Engineer: The target is a bacterial DUF3775 domain-containing protein, possibly just one domain of it, and the binder is a 90-residue minibinder.

Target sequence: MNTRDSLQQFGLVPKDEDLPRIRDLLAHEADRERKGDGREDDLALLCCVQLFSKAMDEDVLRIWDAKSSGFDLFSSLDVQFLCGNGLQNTKDFLMKQSSEVATKALAYLKECEAAGDFEEFSAAAHLEHYRAYFGVPE

Starting design: GRAARRAALKAMFTDALEKIAKQLQNTAEVKGNPSFMAVFSYKRGKQSFEKGSQFFEKELKKADITEEDKAELQARLDELKKQHDELIKQ

Modelled complex:
Amino acid sequence: MNTRDSLQQFGLVPKDEDLPRIRDLLAHEADRERKGDGREDDLALLCCVQLFSKAMDEDVLRIWDAKSSGFDLFSSLDVQFLCGNGLQNTKDFLMKQSSEVATKALAYLKECEAAGDFEEFSAAAHLEHYRAYFGVPE
Amino acid sequence: GRAARRAALKAMFTDALEKIAKQLQNTAEVKGNPSFMAVFSYKRGKQSFEKGSQFFEKELKKADITEEDKAELQARLDELKKQHDELIKQ
Repeated sequence: MNTRDSLQQFGLVPKDEDLPRIRDLLAHEADRERKGDGREDDLALLCCVQLFSKAMDEDVLRIWDAKSSGFDLFSSLDVQFLCGNGLQNTKDFLMKQSSEVATKALAYLKECEAAGDFEEFSAAAHLEHYRAYFGVPE
Repeated sequence: GRAARRAALKAMFTDALEKIAKQLQNTAEVKGNPSFMAVFSYKRGKQSFEKGSQFFEKELKKADITEEDKAELQARLDELKKQHDELIKQ
């Protein structure tokens, strides 16, 4: 499945029943990034927007796994995608996880916050940018 | 072998530099444009450069490539950092 197929089938704000497929697509693109294999143009980005729009706590670490998988995804996947349910809610979630991966994600999130990356952040405004980017009607 | 792995690593860092340079150009093109899309793209591009260059440097220190290649790749990133600093200046 490529980016256009995912957008046509799932939209930017997918149904809950479609989330397992989107999670699998994101994990596959992260694996390609780790291996240095070719990735589908913007597919990881689209998966992150879709998961961000649904704001499920369990997807925070899936998005982090993709973002931290290599050069291209680290620079191109927004740290704000971790925060579909809000910055403080994401911090609270990560603090409860007790894993090294969650500890690293939380440390990075705090670093980004201190750098001003969440000034004037709103999940709604962030999603609106990606509606325009992917050419999707409001 | 090691020589092939080193060549592949150098190519990966070279590709990353090309993407960083392209992102810097894209950021420069939207600077000062007051539209909602352009303001968001500028902020995103500024963040992407900062995070990408930090990640690049961390990975370069760990890479199994020659010190000569590390110095060359770092010098290319340093030039892009100078351009970025000039771009975000008032």

How does this design sit?

Analyst: Every structure and every change in binding here comes from prediction, not measurement. On binder helix 1, A16 rests against target F71 and K19 forms a salt bridge with target D72. Helix 2 supplies the rest. Its M37 and F40 lie against the target, M37 at A132 and F40 at H129 and Y130. Binder R44 hydrogen-bonds to the target's Y130 and S76 backbone, and binder S48 to the S75 backbone. Binder K51 pairs with target D117, while binder F55 covers target G70, F71 and F74.

Engineer: Taking that as the baseline, what does F36S/E50R on binder helix 2 do?

Analyst: It gives a large predicted gain and becomes the baseline. F36 only grazes target E128 and H129, and serine still grazes H129. E50 has no steady partner, whereas R50 forms a salt bridge with target D117. Replacing a negative charge with a positive one near an aspartate plausibly helps, but the changes come together, so neither can take the credit alone.

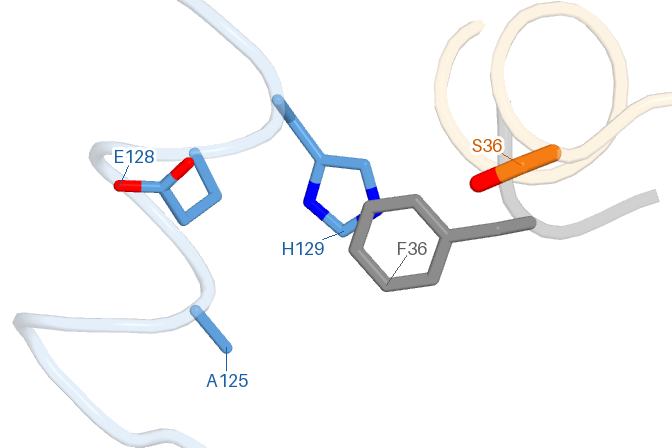
Binder change F36S beside target A125, E128 and H129, with the old side chain gray, the new one orange and target residues blue. Each close-up shows one of several predicted models, with close polar atoms joined by dashes; the discussion ignores those that don't recur across predictions.

Engineer: What about Q47S/F56A, on the same helix?

Analyst: Predicted binding is reduced, so the baseline stays. Binder Q47 hydrogen-bonds to target Q80 and leans against D117. Serine bonds to D117 instead, perhaps being too short to reach Q80. Binder position 56 only brushes target F71 with either side chain, and its share of the loss is unclear.

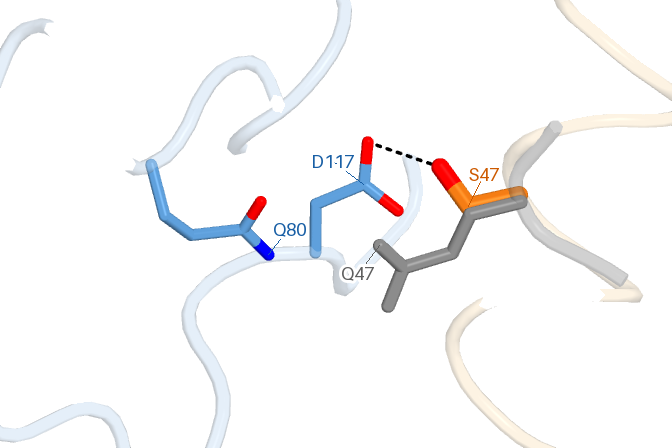
Binder change Q47S with target Q80 and D117.

Engineer: How does Q47R/F55W fare?

Analyst: The pair is predicted to be tolerated, with no clear gain, and is not kept. R47 stays against target D117 but lacks the bond to Q80. W55 covers the same target patch as phenylalanine, G70, F71 and F74, and binder K19 picks up contact with F71.

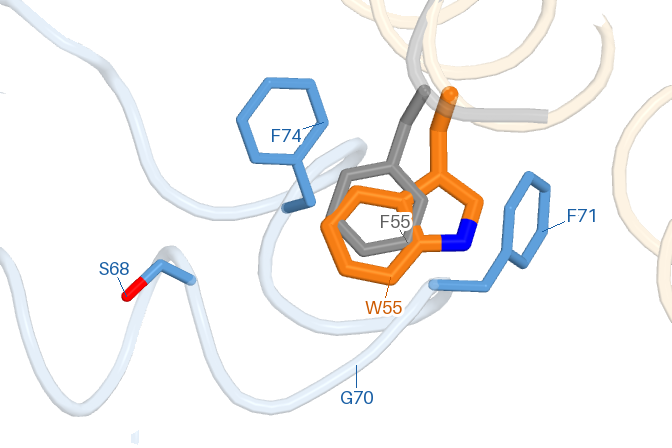
Binder change F55W with target S68, G70, F71 and F74.

Engineer: And Q47R by itself?

Analyst: That is a predicted loss, and Q47 stays. Again arginine touches target D117 without bonding to Q80, so a positive charge near D117 is not automatically useful. Since the double mutant comes out level, F55W seems to offset this cost, perhaps through its larger aromatic surface.

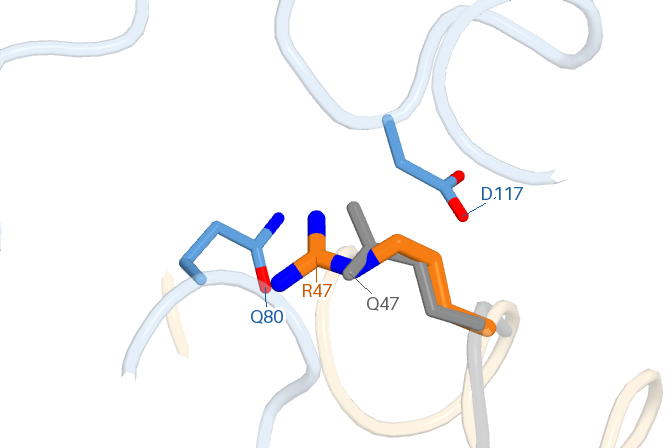
Binder change Q47R with target Q80 and D117.

Engineer: What happens with Q47H?

Analyst: The modelled interface deteriorates sharply, and the mutant is dropped. Histidine lies against target D117 and hydrogen-bonds to it, but the link to Q80 is gone. A bond to D117 appears to be no substitute, although the contacts don't explain why histidine costs so much more than arginine.

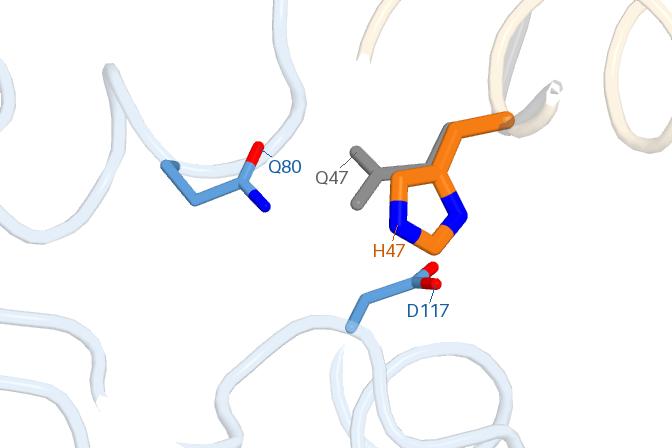
Binder change Q47H with target Q80 and D117.

Engineer: One turn along the helix, what does K51R do?

Analyst: It is predicted to be damaging, so lysine remains. In the baseline, K51 lies against target F74 and Y108 and forms a salt bridge with D117. Arginine keeps the bridge and Y108 but loses F74. With the charge preserved, the likely cost is the lost fit between lysine's hydrocarbon stretch and that ring.

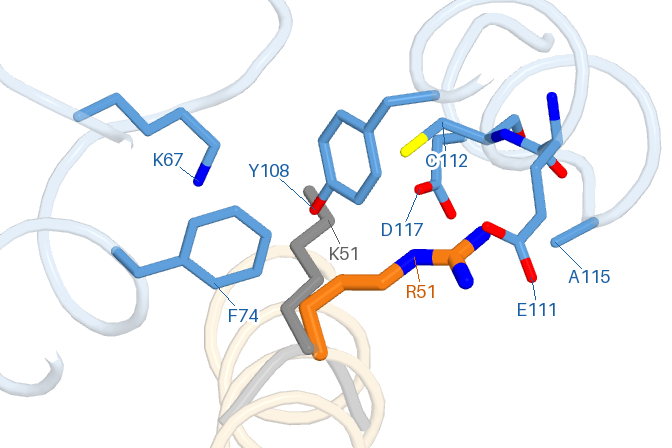
Binder change K51R with target K67, F74, Y108, E111, C112, A115 and D117.

Engineer: What about S41L, also on helix 2?

Analyst: Predicted binding is improved, and L41 joins S36 and R50 in the baseline. Serine makes no consistent contact, while leucine just reaches target Y133. Extra nonpolar surface beside an aromatic ring may help, and leucine generally favors a helix more than serine does. So light a touch does not settle the cause.

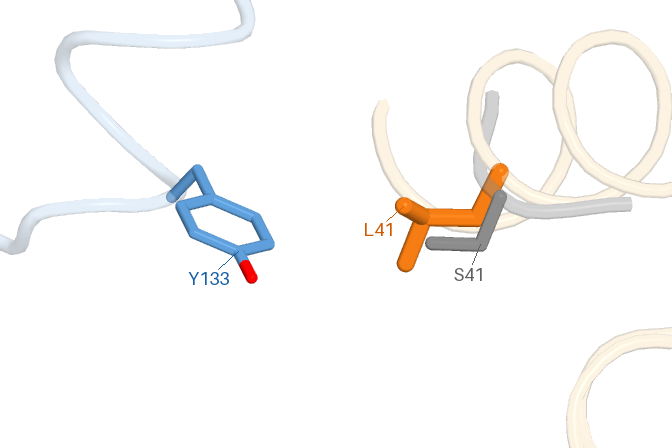
Binder change S41L with target Y133.

Engineer: How does R50K compare with that baseline?

Analyst: It brings a large predicted loss, so R50 is retained. Arginine's salt bridge with target D117 disappears, and lysine merely skims target A115. Both side chains are positive, which suggests that this position depends on arginine's longer reach or its broad hydrogen-bonding tip.

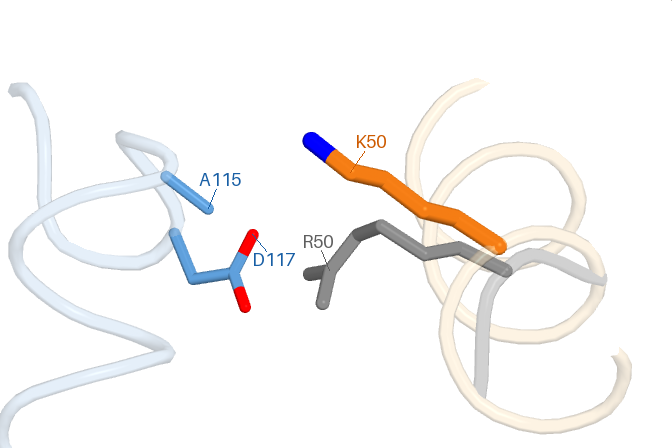
Binder change R50K with target A115 and D117.

Engineer: Over on binder helix 1, what does A16Q do?

Analyst: The modelled interface improves, and Q16 is carried forward. Alanine and glutamine both rest on target F71, though the longer side chain may cover the ring more fully. Elsewhere, binder Q54 gains a hydrogen bond to target E111, so part of the benefit could come from a small shift in how the binder sits.

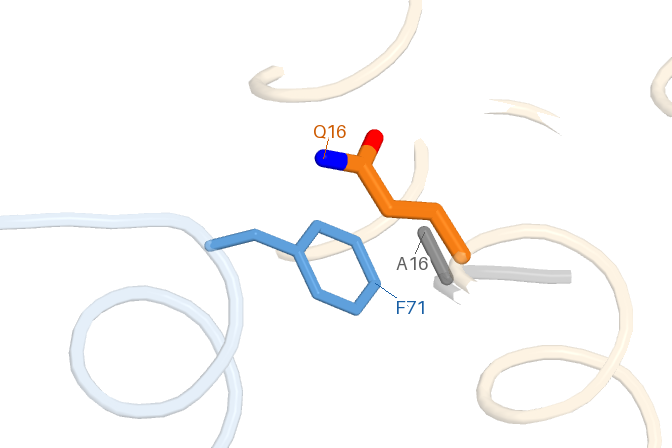
Binder change A16Q with target F71.

Engineer: Back on helix 2, what about F40S/Q47W?

Analyst: Predicted binding is greatly reduced, and neither change is kept. F40 now nestles against target H126, H129 and Y130, whereas serine hardly reaches H129. W47 lies against target Q80 and H126, giving up glutamine's bond to Q80 and its contact with D117. Binder S36 also loses the hydrogen bond it makes to H129 in the baseline. Either change, or both, could be responsible.

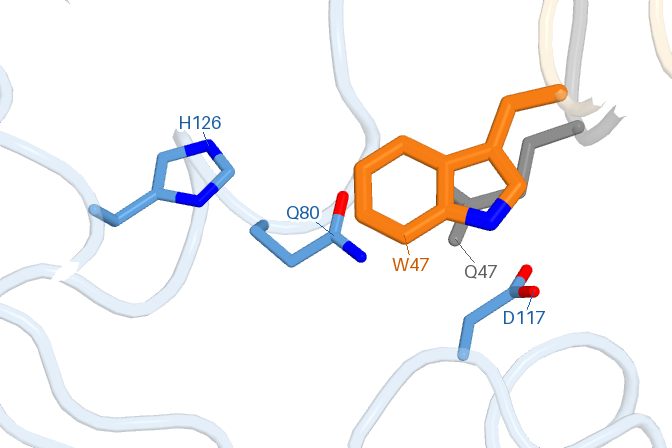
Binder change Q47W with target Q80, D117 and H126.

Engineer: And Q23I, on helix 1?

Analyst: Predicted binding is essentially unchanged, and so Q23 stays. Glutamine has no stable contact, and isoleucine only brushes target S75. The position probably lies too near the rim for this added hydrophobic surface to matter.

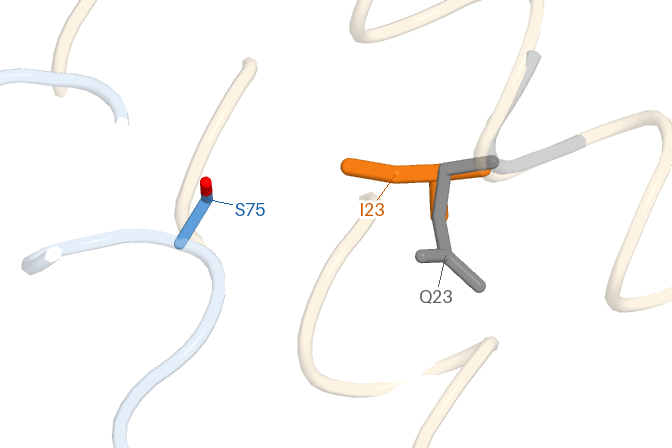
Binder change Q23I with target S75.

Engineer: What does the helix 2 mutant K43R/F55Q give?

Analyst: A predicted loss, which leaves the baseline in place. Either side chain at binder position 43 only grazes target E120. Q55 still meets target F71 and F74 but no longer G70. Binder R44 gains contact with target D78, while binder K51 loses F74 and binder Q54 loses its bond to E111. A polar amide probably suits this aromatic patch less well than a ring does, though F55Q is not isolated here.

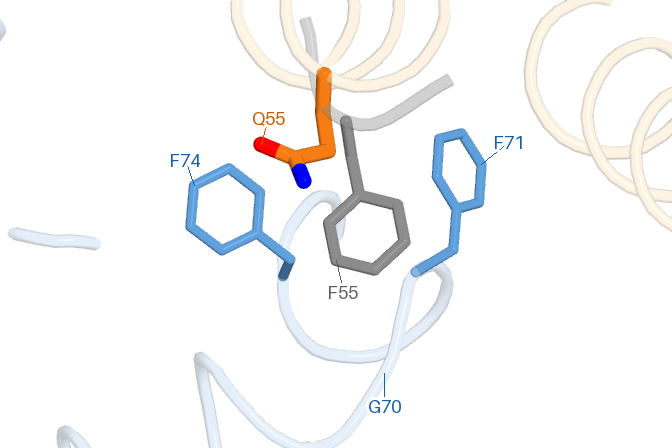
Binder change F55Q with target G70, F71 and F74.

Engineer: How about Q47N?

Analyst: The modelled interface deteriorates, and glutamine stays. Asparagine has the same amide on a shorter stem, makes no bond to target Q80 and scarcely meets D117, so reach seems to matter. Binder S36 also loses its bond to target H129, and binder F40 its contact with H126. In return, binder L41 settles against target Y133, and binder K51 bonds to target Y108 and is no longer close to the like charge of target K67. Those shifts apparently fall short of compensating.

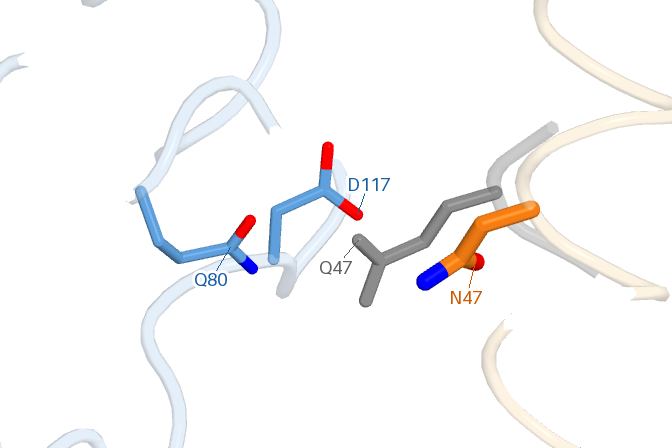
Binder change Q47N with target Q80 and D117.

Engineer: What happens with F40L?

Analyst: It is predicted to be severely damaging and is not kept. Leucine holds on to target H129 but loses H126 and Y130. Its binder neighbors slip too: S36 loses its bond to H129, M37 its contact with H129, and R44 its bond to the target's S76 backbone. Hydrophobicity alone looks insufficient, and the flat ring may help seat this whole stretch of helix.

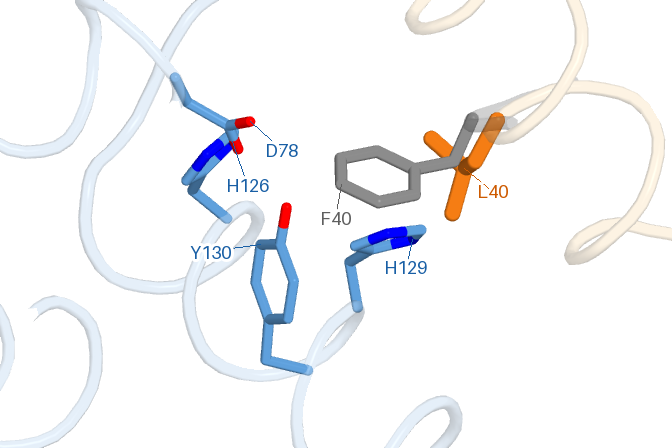
Binder change F40L with target D78, H126, H129 and Y130.

Engineer: What does K51V do?

Analyst: Valine is predicted to be tolerated, coming out about level, and the baseline keeps K51. Here lysine touches target F74, V79 and Y108 and pairs with D117, but it also sits near the target's positive K67. Valine retains only F74. Binder K43 gains a bond to the target's E119 backbone and binder R50 gains contact with A115, while binder Q54 loses its bond to E111. The new contacts and relief from repulsion may balance the losses. Taken with K51R, this suggests that touching F74 matters more here than the salt bridge.

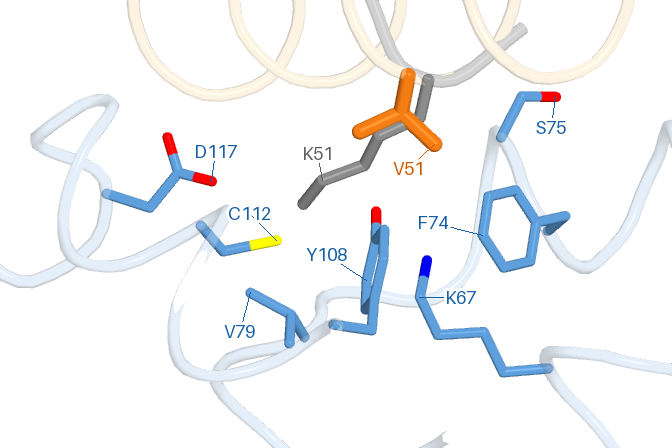
Binder change K51V with target K67, F74, S75, V79, Y108, C112 and D117.

Engineer: And F40Y?

Analyst: Predicted binding is reduced, so F40 remains. Tyrosine stays against target H126 and H129 and hydrogen-bonds to D78 and Y130. However, it loses phenylalanine's snug contact with Y130, and binder S36 loses its bond to H129. Accommodating the hydroxyl may displace the ring, costing more than the new bonds return.

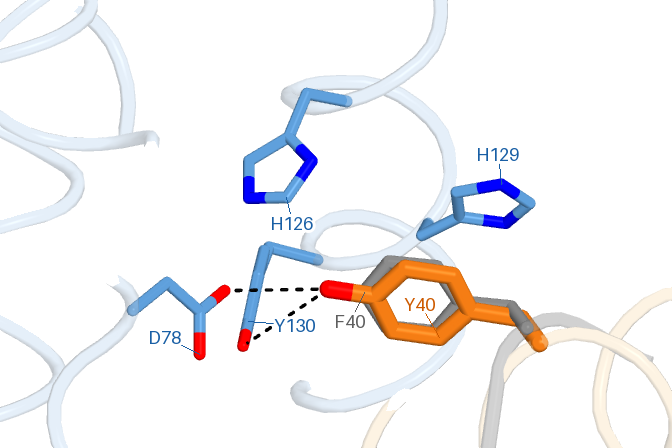
Binder change F40Y with target D78, H126, H129 and Y130.

Engineer: Which design ranks highest overall?

Analyst: The mutant carrying A16Q/F36S/S41L/E50R. It shows a large predicted gain over the start, and its interface is modelled with confidence.

Final design: GRAARRAALKAMFTDQLEKIAKQLQNTAEVKGNPSSMAVFLYKRGKQSFRKGSQFFEKELKKADITEEDKAELQARLDELKKQHDELIKQ

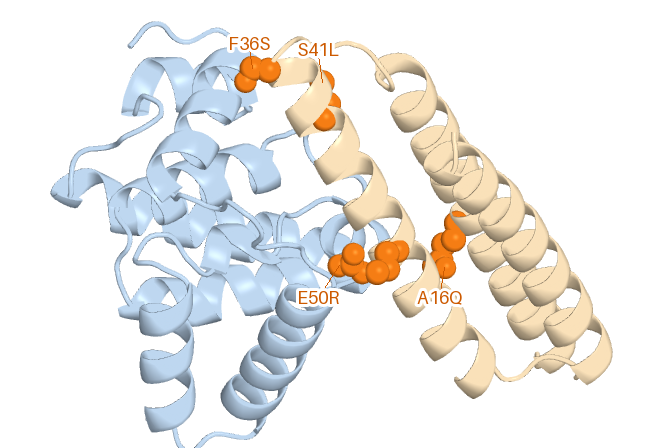
The whole final complex, with the target pale blue, the binder pale orange and the side chains that differ from the start as orange spheres.

Engineer: So what does this target want from a binder?

Analyst: The predictions favor a helix with an aromatic anchor toward each end of its binding face and well-matched polar side chains between. Binder position 40 prefers phenylalanine against target H126, H129 and Y130. Position 55 appears to suit phenylalanine or tryptophan over target G70, F71 and F74. Between them, the favored residues are glutamine at 47, reaching target Q80, and arginine at 50, pairing with target D117. Position 51 accepts lysine or valine, both of which touch target F74.

Glutamine at binder position 16 and leucine at 41 are predicted to be advantageous beside target F71 and Y133, respectively. Binder K19, R44 and S48 supply further polar links, and I20 and M37 nonpolar contact, though no mutant tests them.

The predictions argue against shrinking F40 or giving it a hydroxyl, against replacing Q47, and probably against a polar side chain at 55. They also warn against treating lysine and arginine as interchangeable at 50 and 51, where shape and reach seem to matter even when the charge is the same.